Replacements in a minibinder against an Acinetobacter DUF600 protein

A lone proline marks the helical part of a site otherwise made of strands and loops. The target is a DUF600 domain-containing protein from Acinetobacter, and its partner is an 81-residue minibinder.

Target sequence: MNNLVEKQTEILNSLLQIMDSSVNGEYQSLQCTFDYYRAEDDNSVSIGEKFFYKKDDELKSEFLIYKNKAVPELVKELHTVMENHTGGNWKEFTLTLDENGKAHTKFIYE

Starting binder: GKEKLIRPKPWHFYNGKGEFLGSAPEELPKGELISEKEKEEMIESLVSSLKGVSEEDKNFVRKNFKAALDNINEIQIKEAQ

A model of the two together, with the target as the first chain:
Amino acid sequence: MNNLVEKQTEILNSLLQIMDSSVNGEYQSLQCTFDYYRAEDDNSVSIGEKFFYKKDDELKSEFLIYKNKAVPELVKELHTVMENHTGGNWKEFTLTLDENGKAHTKFIYE
Amino acid sequence: GKEKLIRPKPWHFYNGKGEFLGSAPEELPKGELISEKEKEEMIESLVSSLKGVSEEDKNFVRKNFKAALDNINEIQIKEAQ
Repeated sequence: MNNLVEKQTEILNSLLQIMDSSVNGEYQSLQCTFDYYRAEDDNSVSIGEKFFYKKDDELKSEFLIYKNKAVPELVKELHTVMENHTGGNWKEFTLTLDENGKAHTKFIYE
Repeated sequence: GKEKLIRPKPWHFYNGKGEFLGSAPEELPKGELISEKEKEEMIESLVSSLKGVSEEDKNFVRKNFKAALDNINEIQIKEAQ
């Protein structure tokens, strides 16, 4: 089944585009770590984001720039799609664009 | 020297029905643990800024923002070790 991979790819590309557009000028690499916490008693959800980029061999921290809750909506959708297909409930997800322009993902399930 | 504020990571809160409640990118004291009194003041400040939100949804925000603030303290404790 390709539906999971296609949907994941769409969401990841959207997140990468937001990360790229949040940096003024050139950069060496981008990294954003997202947290996803769901309360078991009432199913409320908290989503965190922490964005870094590397420029001139320095690691810098910035806010992502986006409209209309785009980032938390994308992260929430990614978690839902992955949980529905895999049964996994990751708590942290790191998305990196390295210096060679290659994207990497890392999911932490505790 | 004047204390610099810690740049917090943004948090976004949703209720159990999937409705967006708000975000909390407030600045925090650098290098200090957040006392229970400060947590209560920060939570009430956020909740009081919410317009048109039910008491049930306000309680969701209180619980989830408290958890985020506790996590910030846990990170600072680890970094101090």

Every structure and outcome here is computed, and none has been tested at the bench. Each variant is made from the running best and compared with it, and replacements are always in the binder.

1. P8K changes a loop residue and F60I a residue in helix 2. The starting binder cannot be placed reliably on the target, so the old contacts are unknown. Predicted binding is far stronger, and both replacements are carried forward. K8 lies against target E62 and F63 and forms a salt bridge with E62, while I60 only grazes target D42 and S44. The charge pair may help, but this variant cannot divide the credit.

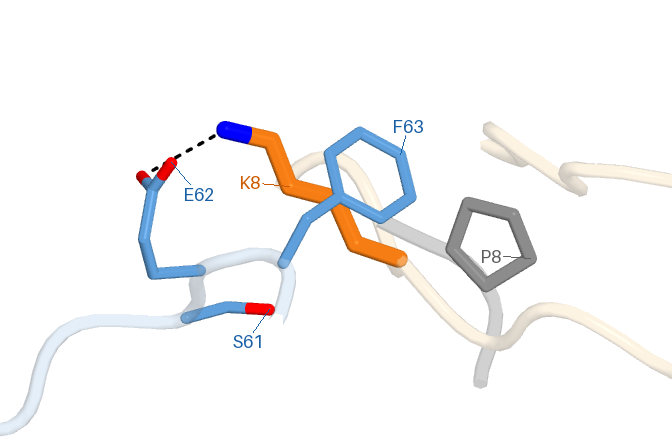
P8K near target S61, E62 and F63, with the old binder laid onto the new pose, the old side chain gray, the new one orange and target residues blue. Dashes in these pictures mark polar contacts in a single prediction; only those that persist from model to model count as bonds in the text.

2. K9Y replaces a loop lysine that pairs with target D35 but also rests against the positively charged target K50. The variant is more likely to bind, by the model, and becomes the running best. Y9 hydrogen-bonds to D35 and lies over target G48, E49 and K50. Relief of the repulsion between the lysines is a plausible cause.

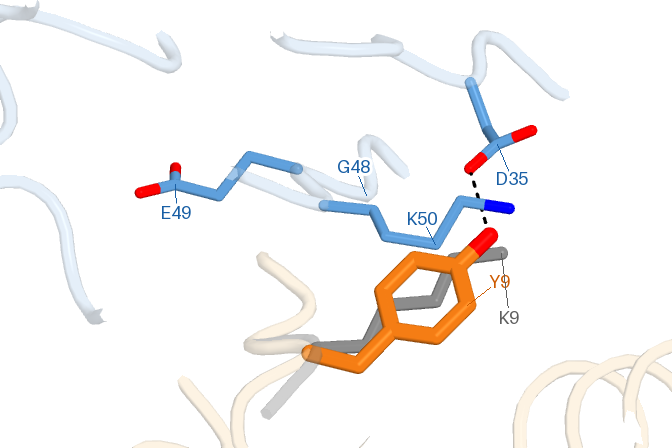
K9Y with target D35, G48, E49 and K50.

3. A67H enlarges a helix 2 alanine that has no lasting contact with the target. Predicted binding is about the same, so A67 stays. The histidine reaches target Y37, a contact that apparently adds little.

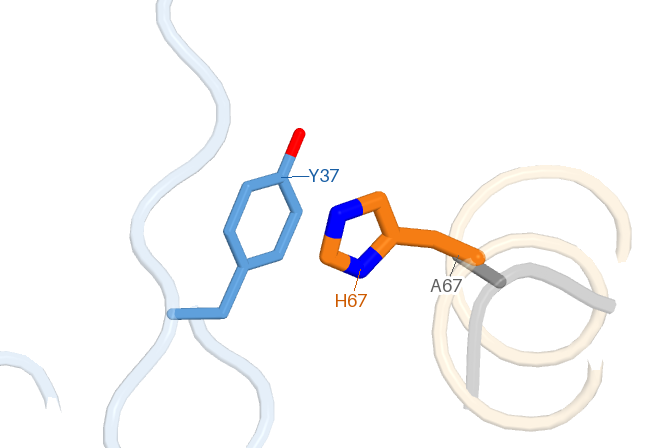
A67H beside target Y37.

4. K8L removes the lysine paired with target E62, and W11M replaces a strand 1 tryptophan that covers target D35, Y37, S46, I47 and G48. Predicted binding weakens, and neither is kept. L8 rests on target S61, E62 and F63 without a salt bridge, and M11 only brushes I47 and G48. Losing either the charge or the broad ring could be responsible.

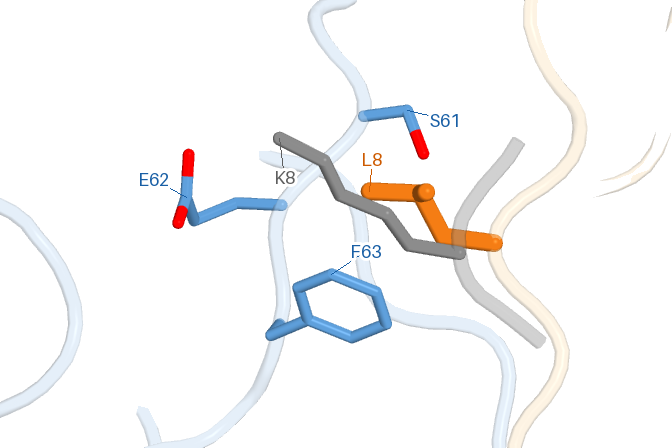
K8L with target S61, E62 and F63.

5. P25S alters a loop proline that skims target F63, while K63D reverses the charge of a helix 2 lysine paired with target D41 and D42. The model finds binding about as likely as before, and the running best stands. S25 settles against F63 and D63 has no stable contact, while binder R7 and I75 now meet target F52 and K50, respectively. Either the lost salt bridges matter little or the new packing offsets them.

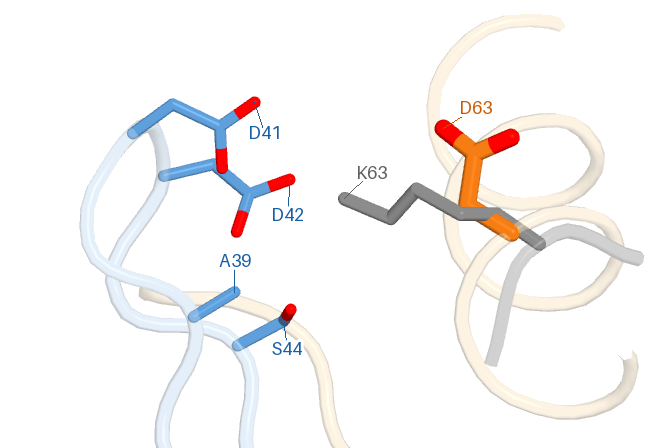
K63D near target A39, D41, D42 and S44.

6. Y9R replaces the tyrosine hydrogen-bonded to target D35, and W11N the tryptophan spread over the target strands around G48. This variant is less likely to bind, by the model, and is set aside. R9 puts a positive charge back beside target K50, and N11 scarcely reaches target I47 and G48. Repulsion and lost packing are both plausible costs.

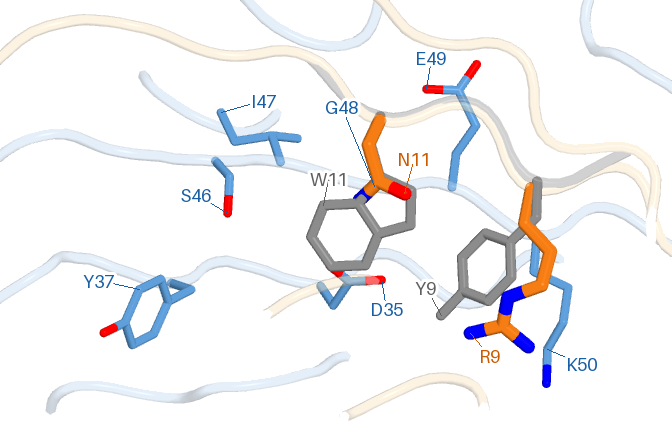
Y9R and W11N with target D35, Y37 and S46 through K50.

7. K8L now comes alone, replacing the lysine that touches target F63 and pairs with E62. Predicted binding is weaker, so K8 stays. Leucine still packs against target S61, E62 and F63, which suggests that packing cannot stand in for the salt bridge. K8L could therefore explain variant 4, leaving the cost of W11M uncertain.

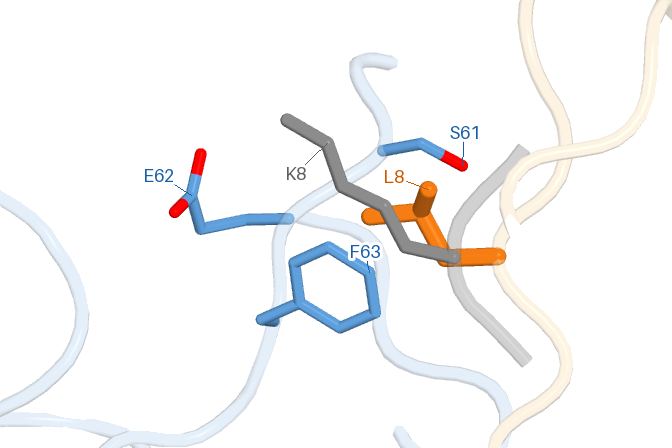
K8L beside target S61, E62 and F63.

8. K8V puts a short, branched side chain in place of the same partner of target E62. The model makes binding less likely, and the replacement is dropped. V8 contacts target E62 and F63, and a backbone hydrogen bond links it to target S61. As with leucine, the missing positive charge is the likely cost.

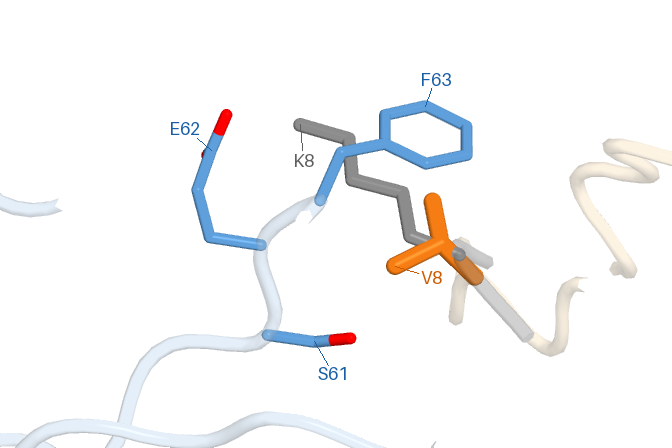
K8V with target S61, E62 and F63.

9. H12F changes a strand 1 histidine that pairs its backbone with target I47, hydrogen-bonds to target E49 and Y66, and leans on target P72. Modelled binding is weaker, and H12 is retained. F12 keeps the backbone pairing and packs against E49 and P72. Its ring has no polar atoms, so the lost hydrogen bonds to E49 and Y66 probably explain the decline.

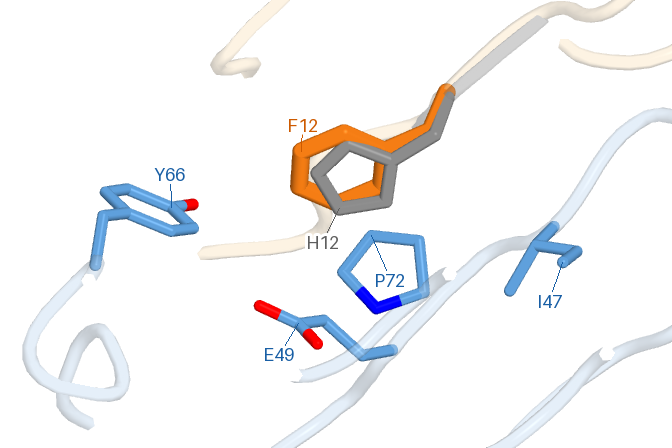
H12F among target I47, E49, Y66 and P72.

10. K8Y and W11L replace the lysine paired with target E62 and the tryptophan lying across target D35, Y37 and S46 through G48. The pair weakens predicted binding and is not kept. Y8 packs along target S61, E62 and F63, with a backbone hydrogen bond to S61 but no salt bridge. L11 hardly meets I47 and G48. Either loss may contribute.

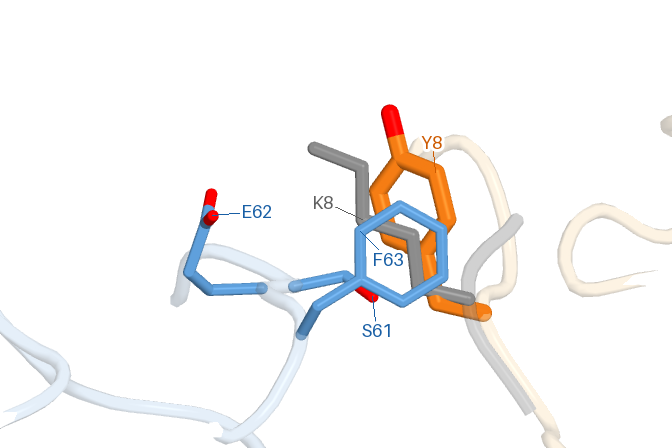
K8Y with target S61, E62 and F63.

11. G1Y adds a ring at the binder's N terminus, where glycine makes no persistent target contact. Predicted binding is essentially unchanged, and G1 remains. The tyrosine finds no steady partner either, so this position seems to lie outside the interface.

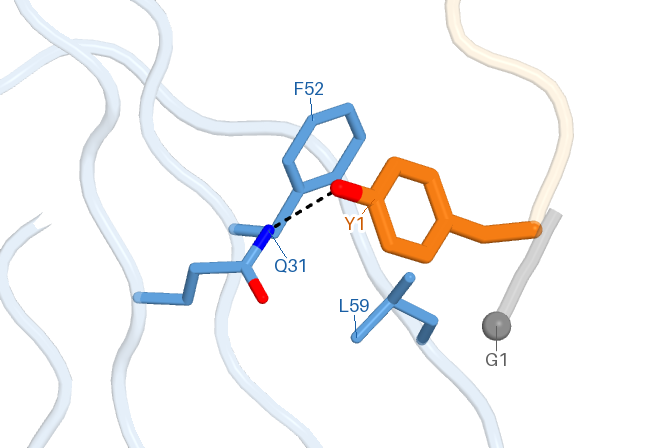
G1Y with target Q31, F52 and L59, the old binder laid onto the new pose.

12. E26L changes a loop glutamate that grazes target F63, and K63E replaces the lysine bridging to target D41 and D42. By the model, the variant is about as likely to bind, and the running best holds. L26 still only grazes F63, E63 sits near the like charge of D41, and binder H12 gains packing on target I47. Together with variant 5, this suggests that the salt bridges of K63 are dispensable.

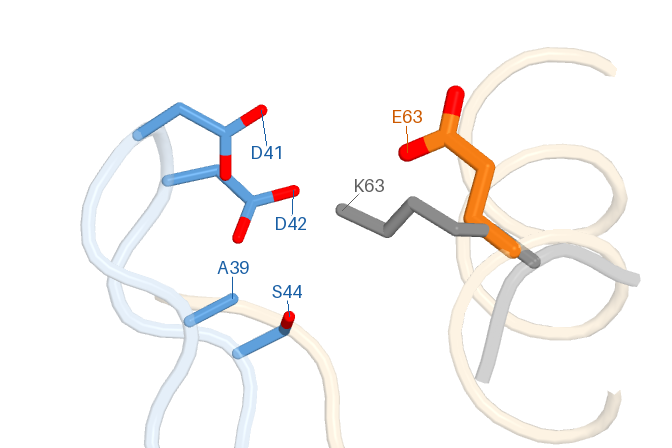
K63E near target A39, D41, D42 and S44.

13. F13W enlarges a strand 1 phenylalanine resting on target S46. Predicted binding comes out weaker, so F13 stays. W13 keeps that packing and adds a hydrogen bond to S46, while binder H12 gains packing on target I47. These contacts do not explain the decline.

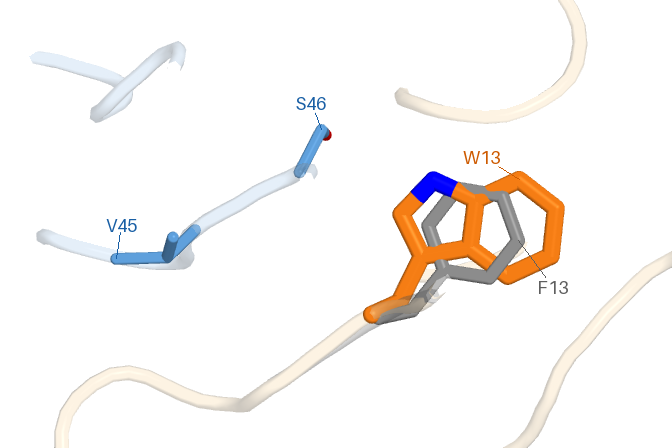
F13W with target V45 and S46.

14. Y9L replaces the tyrosine that hydrogen-bonds to target D35 and covers target G48, E49 and K50. Predicted binding holds about level, and Y9 is retained. L9 touches only K50, so the ring and its hydrogen bond appear optional. The gain in variant 2 more likely comes from removing a positive charge, which also fits variant 6.

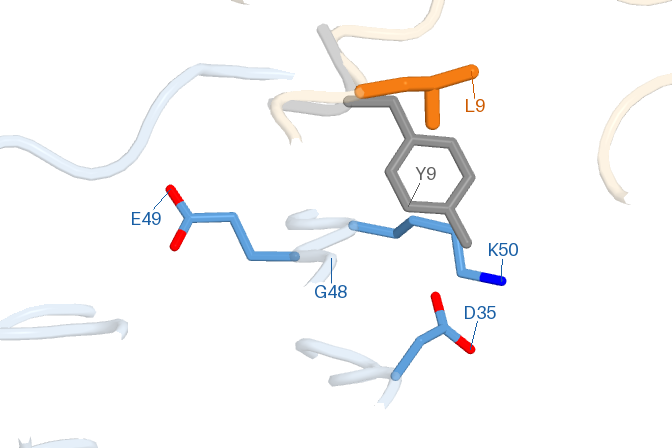
Y9L with target D35, G48, E49 and K50.

15. Y14R changes a strand 1 tyrosine that pairs its backbone with target V45, packs against target P72, E73 and K76, and hydrogen-bonds to E73. The variant is far less likely to bind, by the model, and is discarded. No reliable complex emerges, so the contacts of R14 are unknown. The tyrosine probably anchors the strand against the target helix in a way that a flexible, charged arginine cannot.

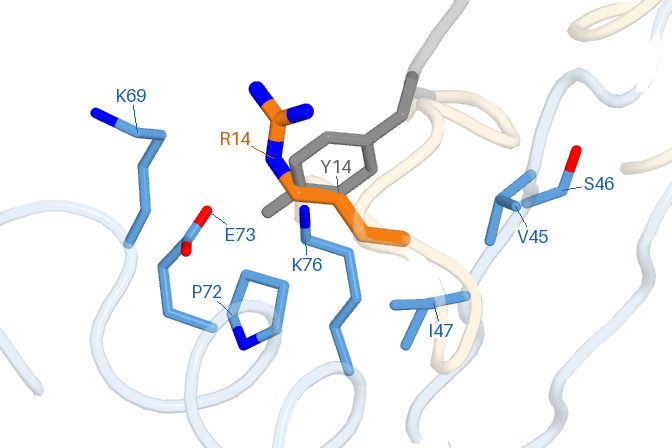
Y14R laid onto the earlier design's pose, with target residues including V45, P72, E73 and K76.

16. F20D replaces a loop phenylalanine lying against target K69, and K63N the lysine paired with target D41 and D42. Computed binding is weaker, and neither goes forward. D20 forms a salt bridge with K69, N63 has no lasting contact, and binder Y9 and P25 gain packing on target F52 and F63, respectively. Because position 63 tolerates other replacements, loss of the F20 ring is the likelier cause, though it is not isolated.

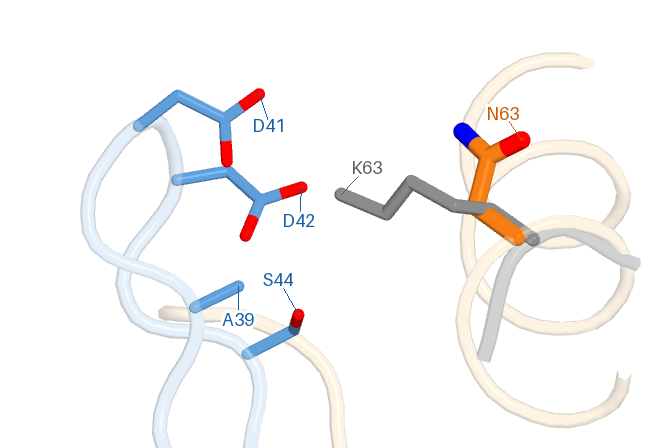
K63N near target A39, D41, D42 and S44.

17. E3L changes a loop glutamate in glancing contact with target L59. The model sees little difference in binding, so E3 stays. L3 makes no sustained target contact, consistent with a peripheral position.

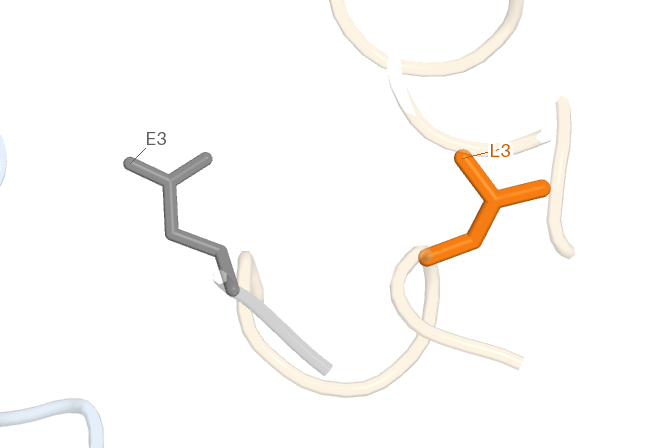
E3L with the old binder laid onto the new pose and no target residue near enough to draw.

18. N15Q adds a methylene to a loop asparagine that lightly touches target N43, S44 and V45. Predicted binding is far weaker, and N15 is kept. The model can no longer place the binder with confidence. Such light contacts do not explain so large a loss, though asparagine may support the loop's shape just after strand 1.

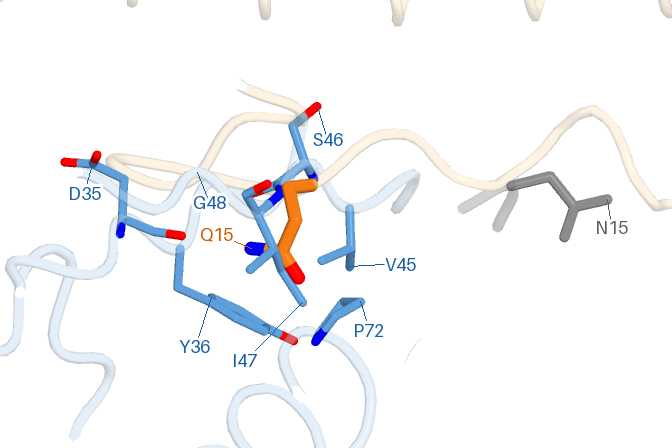
N15Q laid onto the earlier design's pose, with target D35, Y36, V45 through G48 and P72.

19. N71K replaces a helix 2 asparagine that just reaches target Y37. Predicted binding is stronger, and the variant becomes the running best. K71 forms salt bridges with target D35 and E92. Its length and positive charge probably let it engage an acidic patch that asparagine leaves unused.

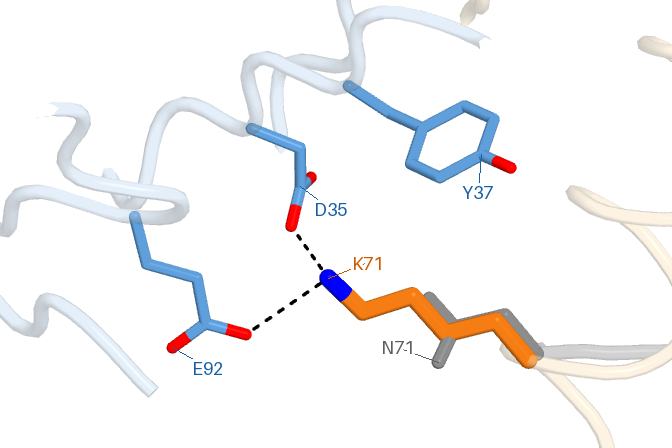
N71K with target D35, Y37 and E92.

Variant 19 is the best overall, carrying P8K, K9Y, F60I and N71K. Its interface is confidently modelled, and its predicted binding is far stronger than that of the start.

Final binder: GKEKLIRKYPWHFYNGKGEFLGSAPEELPKGELISEKEKEEMIESLVSSLKGVSEEDKNIVRKNFKAALDKINEIQIKEAQ

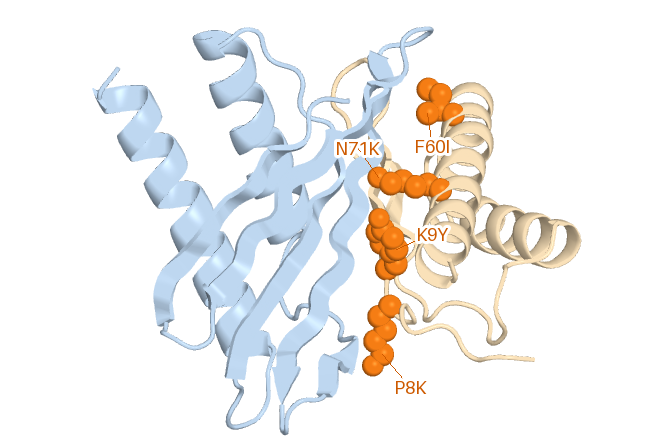
The final complex, with the target pale blue, the binder pale orange and side chains that differ from the start as orange spheres.

The predictions favor a binder whose P10, H12 and Y14 pair backbone to backbone with target E49, I47 and V45. Along that stretch they favor tyrosine at 14 against the helix bearing target P72, histidine at 12 for hydrogen bonds to target E49 and Y66, phenylalanine over tryptophan at 13, and asparagine at 15. Aromatic rings at 11 and 20 also look useful, though that evidence comes only from paired replacements.

Around this core, the model prefers lysine at 8 facing target E62, lysine at 71 facing target D35 and E92, and an uncharged tyrosine or leucine at 9. Binder positions 1, 3, 25, 26, 63 and 67 appear more permissive. The predictions argue against a positive charge beside target K50, an uncharged residue at 8, a nonpolar ring at 12 and, most strongly, arginine at 14 or glutamine at 15.